Mutations in an antibody Fv modelled against an Acinetobacter lipoprotein

The target was a lipoprotein from Acinetobacter: MKKLIFAGLCLSLSTLACAGAKESLVGKRLVLDLPDTECAGLSFAKNGKDAAMYAEMGQCQDPLPLRVKWLDDKTFILIEKVRTNNISPPRSYLYKVQSVNQHYVKLTQIWTGWGDSKDDTLGYYFK

The starting Fv, numbered sequentially along each chain, was: VH: QVQLQESGPGLVKPSETLSLTCAVSGYSIGSYYTSGWIRQPPGKGLEWIGSIIGRPFSSYNPSLKSRVTISVDTSKNQFSLKLSSVTAADTAVYYCAGGNMLDKESVNWGQGTLVTVSS VL: QSVLTQPPSVSAAPGQKVTISCSGSSSNIGSKGVSWYQQLPGTAPKRLIYDNNKRPSGIPDRFSGSKSGTSATLGITGLQTGDEADYYCGTGSSLYYAVFGGGTKLEIK

Predicted complex (target, then binder):
């Protein structure tokens, strides 16, 4: 039986504020909902300006530092802060919050590379 | 039928960048698909280089992390390896590998391509 | 230097059986799915076992895998001369991450 959770949906007869997507993610740690992923995912610092990308192996304890720019409540860009190689410029990753509730987030990564391709949607658990 | 095929130069000079491409047929690279590289120096064992899922989640072997970039071009159904500042120790057979993380039986390897680092 | 430890070689006669061990730690074999690969001379590795004990289609049941604690074992029964190869264990069956053993040469004598 699935728990019905209405994060981001306002069901109120009063002036109670709904948490927006940005507010729901700031200060949080997201872990990919895929097999063989224990650590891979994202974190968003409470300051709303810093983030990190985790991967498996040593990148679980040494995540990639990112800066985050929120374009609106559901749209943000992650940008690499620290040089990780000598051959490529810093990467940027454009995301849209597809859905968010108390325990789960779906993020769509917008294709920003060469040529035409599809956007990708991945699910995450809050940690 | 799934097929992964490595391509790229077989000879690279020291200090330059090794660059390989893996062409994938039989599936479309997507959010749930691993795209990775493994190498094997002549007469030695297998060494995982790194893998990527759902651009940007890259996992790299810690010993190679500072020199490795793996990228995916879904419009061409290809993924690539760049290894910078190579030395003779980087001479190896390079394999690409990948498949659906939700169906691990589907994970396959390419045939491999020898890359020699020499003057 | 391999994170996963395998014996350098094992030998057995045709028709016999052999086991190949793979020792690791709680951070790899203890918590991750184990795969086994056969590498015939001059060829790419071929996966025999994934997720500890599952066989891909086309792999005969004389190949088996098991895991206990931080150790894994590949079993091969009914040995044939064509089984002479290098055998590798690895963790991370999806290859999103992977750690390999040093390899074991199987000699058929």
């Amino acid at each position: 039986m699935k728990k019905l959770i209405f994060a981001g949906l306002c069901l109120s007869l009063s002036t109670l504020a709904c948490a927006g997507a940005k507010e729901s993610l700031v200060g949080k740690r997201l872990v990919l909902d895929l097999p063989d992923t224990e650590c891979a995912g994202l974190s968003f610092a409470k300051n709303g300006k810093d983030a990190a990308m985790y991967a498996e192996m040593g990148q679980c304890q040494d995540p990639l530092p990112l800066r985050v720019k929120w374009l609106d409540d559901k749209t943000f860009i992650l940008i690499e802060k620290v040089r990780t190689n000598n051959i490529s410029p810093p990467r940027s990753y454009l995301y849209k919050v597809q859905s968010v509730n108390q325990h789960y987030v779906k993020l769509t990564q917008i294709w920003t590379g060469w040529g035409d391709s599809k956007d990708d949607t991945l699910g995450y658990y809050f940690k | 039928q799934v097929q992964l095929q490595e391509s790229g130069p077989g000879l690279v000079k020291p200090s330059e960048t090794l660059s390989l491409t893996c062409a994938v047929s039989g599936y479309s690279i997507g959010s749930y698909y691993t795209s990775g590289w493994i190498r094997q120096p002549p007469g030695k064992g297998l060494e995982w280089i790194g893998s990527i899922i759902g651009r940007p989640f890259s996992s790299y072997n810690p010993s190679l992390k500072s020199r490795v970039t793996i990228s995916v071009d879904t419009s061409k159904n290809q993924f690539s390896l760049k290894l910078s500042s190579v030395t003779a120790a980087d001479t190896a057979v390079y394999y690409c590998a990948g498949g659906n993380m939700l169906d691990k039986e589907s994970v396959n390897w390419g045939q491999g391509t020898l890359v020699t680092v020499s003057s | 230097q391999s994170v996963l430890t395998q014996p350098p070689s094992v030998s057995a006669a045709p028709g016999q059986k052999v086991t190949i061990s793979c020792s690791g730690s709680s951070s790899n074999i203890g918590s991750k799915g184990v795969s086994w690969y056969q590498q015939l001379p001059g060829t790419a590795p071929k996966r025999l076992i994934y997720d500890n004990n599952k066989r891909p289609s086309g792999i005969p049941d004389r190949f088996s895998g098991s895991k206990s604690g931080t150790s894994a074992t590949l079993g091969i029964t009914g040995l044939q001369t064509g089984d002479e190869a290098d055998y590798y264990c690895g963790t991370g069956s999806s290859l999103y991450y992977a750690v390999f053993g040093g390899g074991t040469k199987l000699e058929i004598k």

All structures and outcomes here reflect how a predictive model saw the interface, and none was measured in a laboratory.

The first variant placed histidine at heavy-chain Ser59, in CDR-H2, and was inferior by the score to the starting design, the initial reference. Histidine kept the serine's hydrogen bond to the backbone of target Glu56 and also lay against Ala55 and Glu56. However, heavy-chain Tyr60 lost its backbone hydrogen bond to target Gln59, suggesting that the larger ring displaced its neighbour.

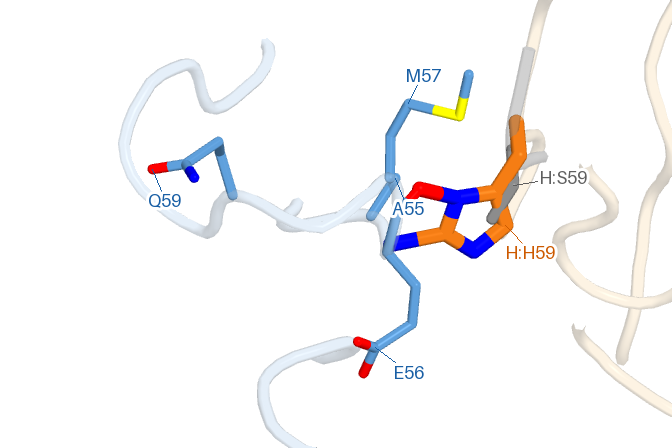
Histidine (orange) in place of heavy-chain Ser59 (gray), with target Ala55, Glu56, Met57 and Gln59 (blue). The close-ups each come from a single predicted structure, whose polar contacts are dashed; some don't hold up in repeat predictions, and the text doesn't count them.

Tyrosine in place of heavy-chain Phe57 was predicted to weaken binding. The phenylalanine occupied a largely hydrophobic pocket formed by target Leu32, Gly41, Leu42, Met53, Leu122 and Tyr124. Tyrosine added a hydrogen bond to Tyr124 but lost touch with Leu42. Burying a hydroxyl costs desolvation energy and space, which the new bond apparently did not repay.

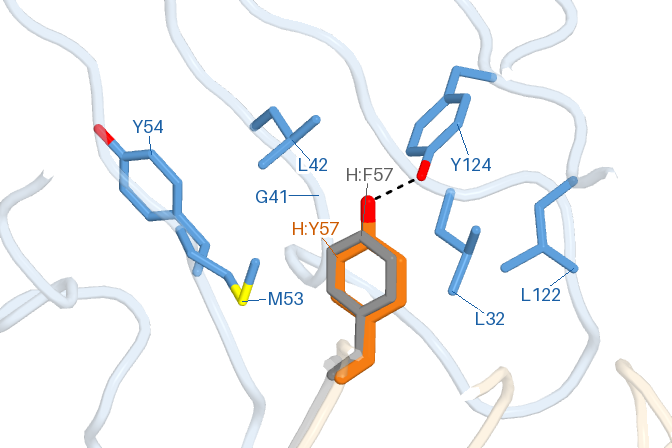
Tyrosine in place of heavy-chain Phe57, among target Leu32, Leu42, Met53, Leu122 and Tyr124.

With alanine in place of heavy-chain Ser58, the predicted effect was positive, and this variant became the reference. Both residues bonded to target Gln59 through the backbone, so the hydroxyl was not needed there. Elsewhere, heavy-chain Arg55 gained a hydrogen bond to target Gln109, and heavy-chain Ser75 one to the backbone of Trp114. The benefit may have come from a small resettling of the loop.

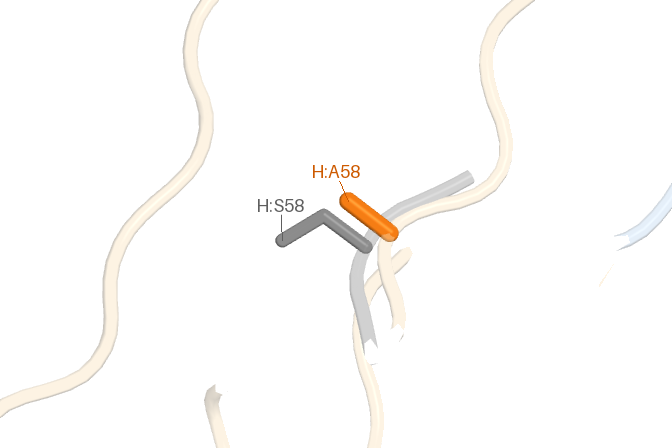
Alanine in place of heavy-chain Ser58, with no target residue near enough to be drawn.

Threonine in place of heavy-chain Pro56 made the Fv more likely to bind, by the model, and was carried forward alongside Ala58. Threonine preserved the proline's contacts with target Met53 and Tyr93 and formed a hydrogen bond to Gln109, while heavy-chain Arg55 lost one to that residue. Offering both a methyl and a hydroxyl, it plausibly suited this boundary between nonpolar and polar surface.

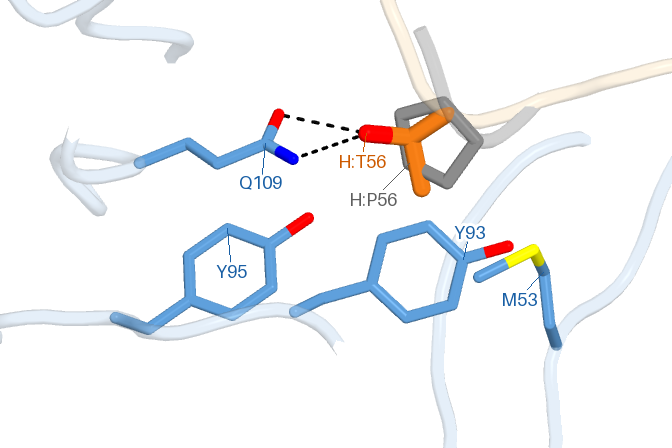
Threonine in place of heavy-chain Pro56, beside target Met53, Tyr93, Tyr95 and Gln109.

Serine in place of light-chain Ala98, in CDR-L3, left the prediction essentially unchanged. Neither residue engaged the target consistently, so the added hydroxyl had no evident partner there. The reference stood.

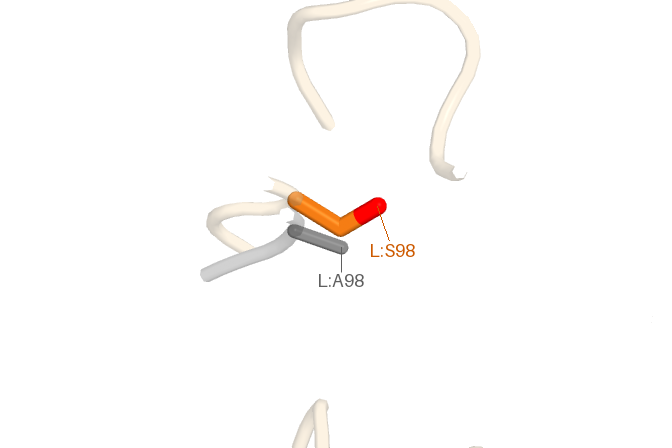
Serine in place of light-chain Ala98, with no target residue within drawing range.

A variant combining arginine in place of heavy-chain Tyr32 with phenylalanine in place of heavy-chain Ile53 was far inferior by the score. Tyr32, in CDR-H1, had rested against target Leu34 and Leu122 and bonded to the backbone of Gly123, whereas arginine found no lasting partner. Phe53 retained the isoleucine's contacts with Leu32 and Leu34 and also reached Leu122. A charge beside these leucines or crowding by the new ring could have been responsible; the variant did not separate the two.

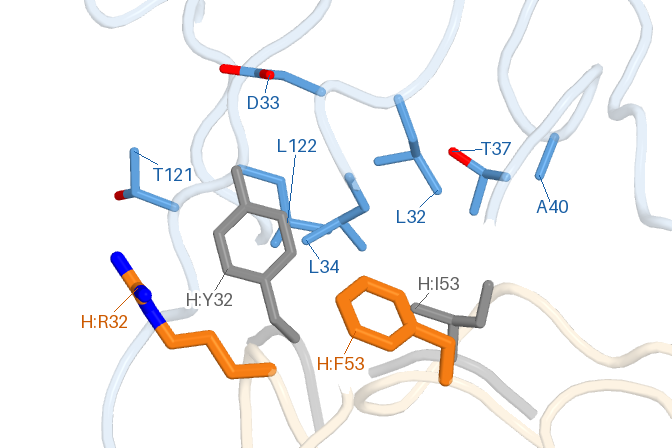
Arginine in place of heavy-chain Tyr32 and phenylalanine in place of heavy-chain Ile53, near target Leu32, Leu34 and Leu122.

The predicted effect was negative for tyrosine in place of heavy-chain Arg55 together with threonine in place of heavy-chain Ala58. Tyrosine maintained the arginine's contacts with target Gln109 and Trp111, but exchanged its salt bridge to Asp120 for simple contact. Thr58, like the alanine, only grazed the target, and adjacent heavy-chain Ser59 lost its hydrogen bond to the Glu56 backbone. Either the missing charge or a branched residue straining the loop might have explained the decline.

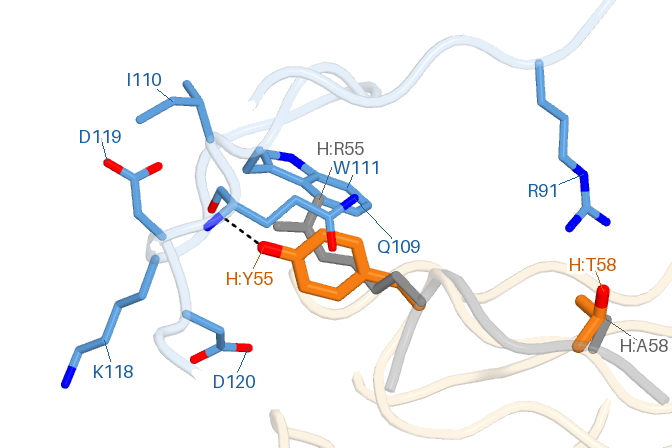
Tyrosine in place of heavy-chain Arg55 and threonine in place of heavy-chain Ala58, with target Arg91, Gln109, Trp111 and Asp120.

Tyrosine in place of heavy-chain Arg55, now paired with isoleucine in place of heavy-chain Tyr32, scored about level with the reference and was not kept. Tyr55 again lay against target Gln109 and Trp111 without the salt bridge, and Ile32 retained only the contact with Leu34. The salt bridge thus appeared dispensable, which cast suspicion on Thr58 in the preceding variant without proving the point.

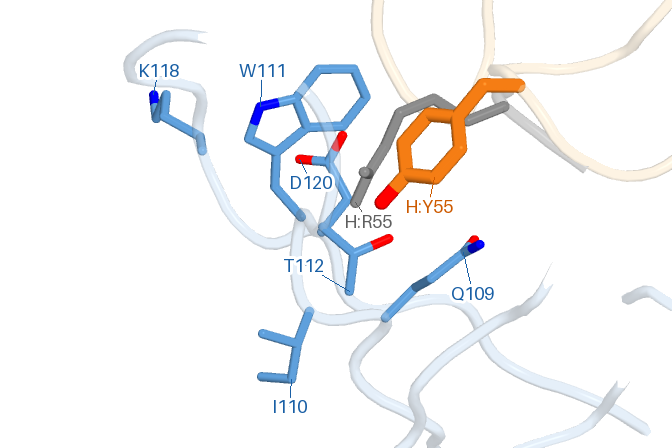
Tyrosine in place of heavy-chain Arg55, near target Gln109, Trp111 and Asp120.

Arginine in place of heavy-chain Lys104, in CDR-H3, and histidine in place of light-chain Lys32, in CDR-L1, together made no appreciable difference to predicted binding. The lysines had formed salt bridges with target Asp36 and Glu38, respectively. Arg104 merely brushed Pro35, while His32 held Glu38 through a hydrogen bond and close contact. Exposed ion pairs compete with water, which may be why losing these cost so little. The reference was retained.

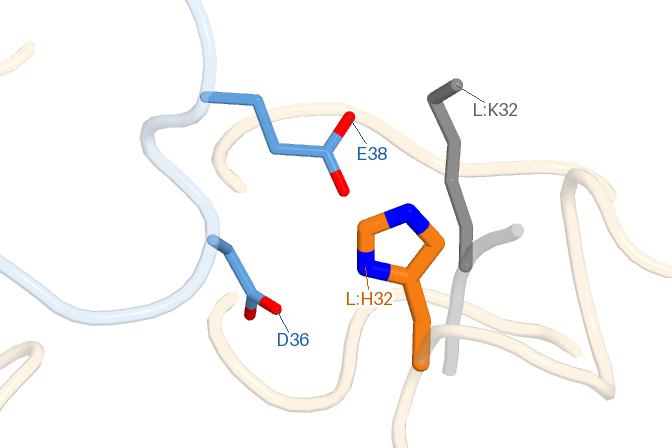
Histidine in place of light-chain Lys32, with target Asp36 and Glu38.

The model was indifferent to serine in place of heavy-chain Gly30, and the mutation was set aside. Both residues sat at the fringe of the interface, only just reaching target Asp120. Neighbouring heavy-chain Ser31 lost its backbone hydrogen bond to that aspartate with no apparent penalty.

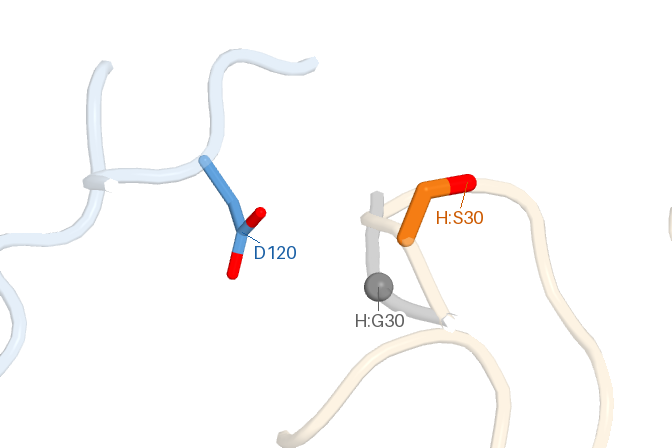
Serine in place of heavy-chain Gly30, near target Asp120.

Threonine in place of heavy-chain Ser31, with isoleucine in place of light-chain Tyr96, had a neutral predicted effect and left the reference in place. Thr31 kept a hydrogen bond to target Asp120, gave up the one made through the backbone, and settled against Asp120 and Leu122. Ile96 covered Asp36, Thr37 and Glu56 as the tyrosine had, but without its bond to the Pro35 backbone. Both sites seemed tolerant, although opposing effects could have cancelled.

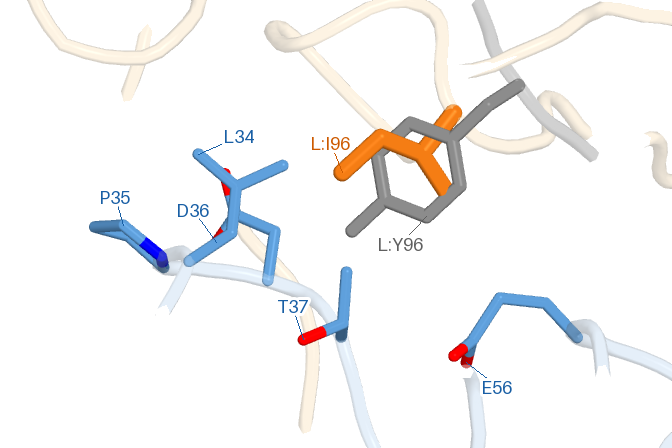
Isoleucine in place of light-chain Tyr96, beside target Pro35, Asp36, Thr37 and Glu56.

Phenylalanine in place of heavy-chain Ile53, combined with arginine in place of light-chain Tyr97, was predicted to weaken binding greatly. The phenylalanine again extended beyond target Leu32 and Leu34 to Leu122. Arg97 stayed against Met57 but lost the tyrosine's contact with Glu56, despite their opposite charges. Since both steep declines involved Phe53, crowding at that position was a reasonable inference, though each time an arginine mutation could have contributed.

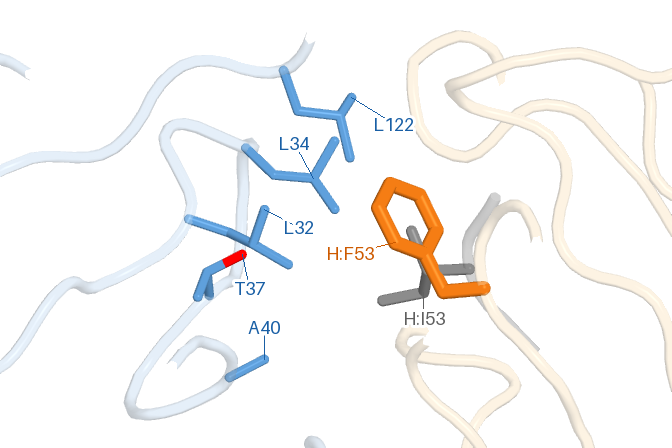
Phenylalanine in place of heavy-chain Ile53, among target Leu32, Leu34, Thr37, Ala40 and Leu122.

Leucine in place of heavy-chain Lys104 and threonine in place of light-chain Ser94 gave a variant that was superior by the score, and it became the reference. Leu104 abandoned the salt bridge to target Asp36 and made no persistent contact. Thr94, in contrast, lay against Asp36 and formed backbone and side-chain hydrogen bonds to it, where the serine had been only marginally in contact. Ser94 had made similar bonds in the starting design, so threonine may have steadied that arrangement, but neither mutation was tested alone.

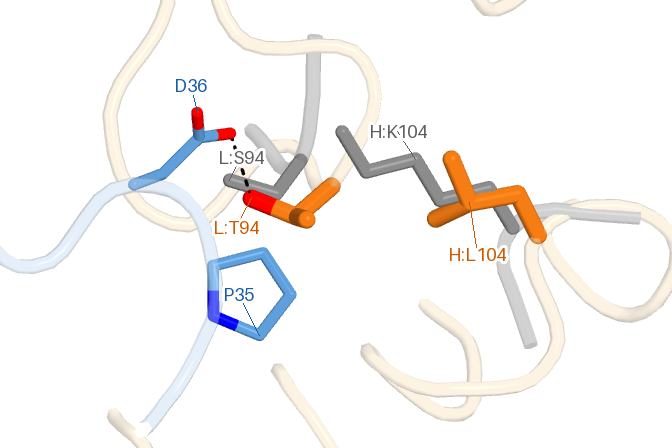
Leucine in place of heavy-chain Lys104 and threonine in place of light-chain Ser94, with target Pro35 and Asp36.

On its own, isoleucine in place of heavy-chain Tyr32 was neither more nor less likely to bind, by the model, and was not adopted. It retained the contact with target Leu34 and relinquished Leu122, indicating that an aromatic ring was not required here.

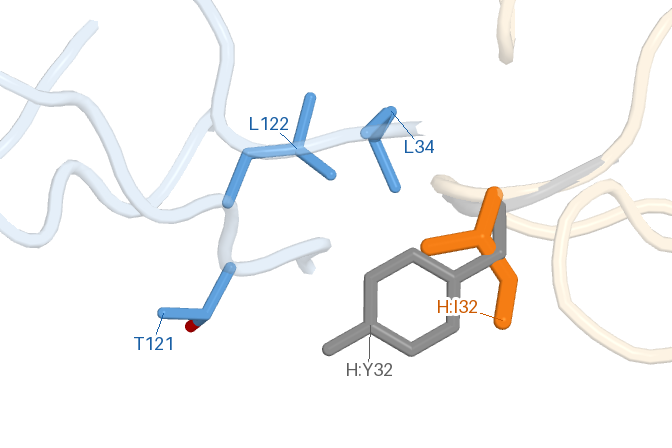
Isoleucine in place of heavy-chain Tyr32, near target Leu34, Thr121 and Leu122.

Glycine in place of heavy-chain Tyr32 produced no clear change in the score, so the tyrosine stayed. With the side chain gone, the residue scarcely reached target Leu34 and Leu122. The tyrosine's contacts therefore seemed to contribute little, and their loss alone was an unlikely explanation for the steep decline of the variant carrying Arg32 and Phe53.

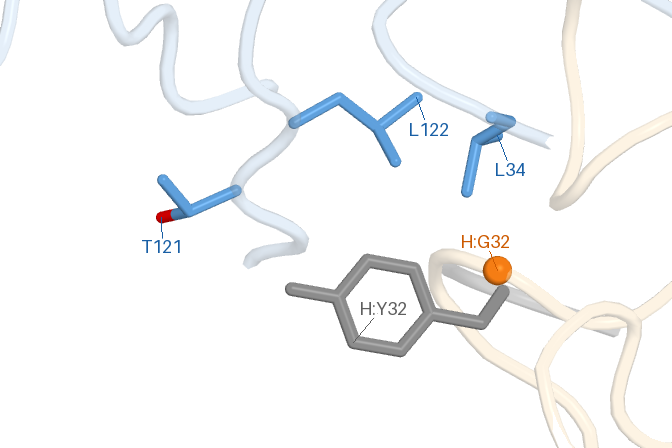
Glycine in place of heavy-chain Tyr32, with target Leu34, Thr121 and Leu122.

Predicted binding was about the same with isoleucine in place of heavy-chain Val107, in CDR-H3, and the reference stood. Neither side chain made regular contact with the target. Light-chain Val99 lost its contact with target Met57, without noticeable consequence.

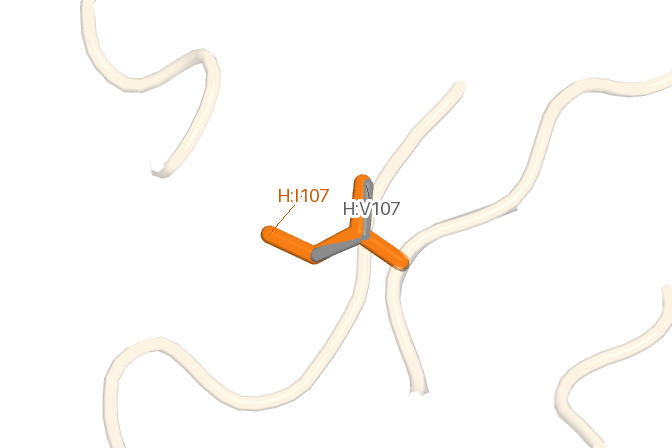
Isoleucine in place of heavy-chain Val107, with no target residue close enough to appear.

The best design carried heavy-chain Thr56, Ala58 and Leu104 and light-chain Thr94. It was far superior to the starting Fv by the score, and its interface was predicted with confidence. Its sequence was: VH: QVQLQESGPGLVKPSETLSLTCAVSGYSIGSYYTSGWIRQPPGKGLEWIGSIIGRTFASYNPSLKSRVTISVDTSKNQFSLKLSSVTAADTAVYYCAGGNMLDLESVNWGQGTLVTVSS VL: QSVLTQPPSVSAAPGQKVTISCSGSSSNIGSKGVSWYQQLPGTAPKRLIYDNNKRPSGIPDRFSGSKSGTSATLGITGLQTGDEADYYCGTGSTLYYAVFGGGTKLEIK

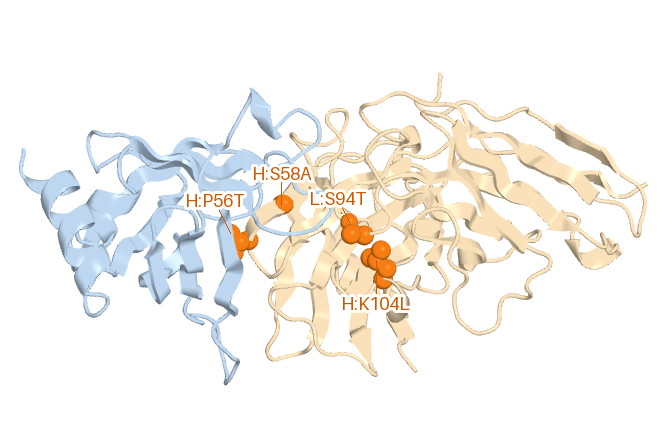
The final complex, with the target in pale blue, the Fv in pale orange and the side chains that differ from the start as orange spheres.

For this target, the predictions favored an interface centred on CDR-H2. Heavy-chain position 57 suited phenylalanine, a ring without a hydroxyl, in the pocket lined by target Leu32, Leu42, Met53, Leu122 and Tyr124. Position 56 suited threonine, which met both Met53 and Gln109. Small residues, alanine at 58 and serine at 59, were preferred where the loop ran past target Glu56 and Gln59. Position 55 accepted arginine or, in one pairing, tyrosine against Gln109 and Trp111.

Around this centre, the favored design covered target Leu34 and Pro35 with heavy-chain Met101 and Leu102, and Met57 with heavy-chain Trp48 and light-chain Tyr97, although these contacts were not probed individually. At target Asp36, it preferred hydrogen bonds from light-chain Thr94, accompanied by heavy-chain Leu104, to the lysine salt bridge. Heavy-chain positions 30, 32 and 107 and light-chain position 98 offered little to gain in the neutral substitutions tried.

The predictions argued against tyrosine at heavy-chain 57 and histidine at heavy-chain 59. On evidence from paired mutations only, they also discouraged phenylalanine at heavy-chain 53, threonine at heavy-chain 58, and arginine at heavy-chain 32 or light-chain 97. Overall, they favored a close fit with modest side chains around the central phenylalanine over added bulk or the preservation of every salt bridge.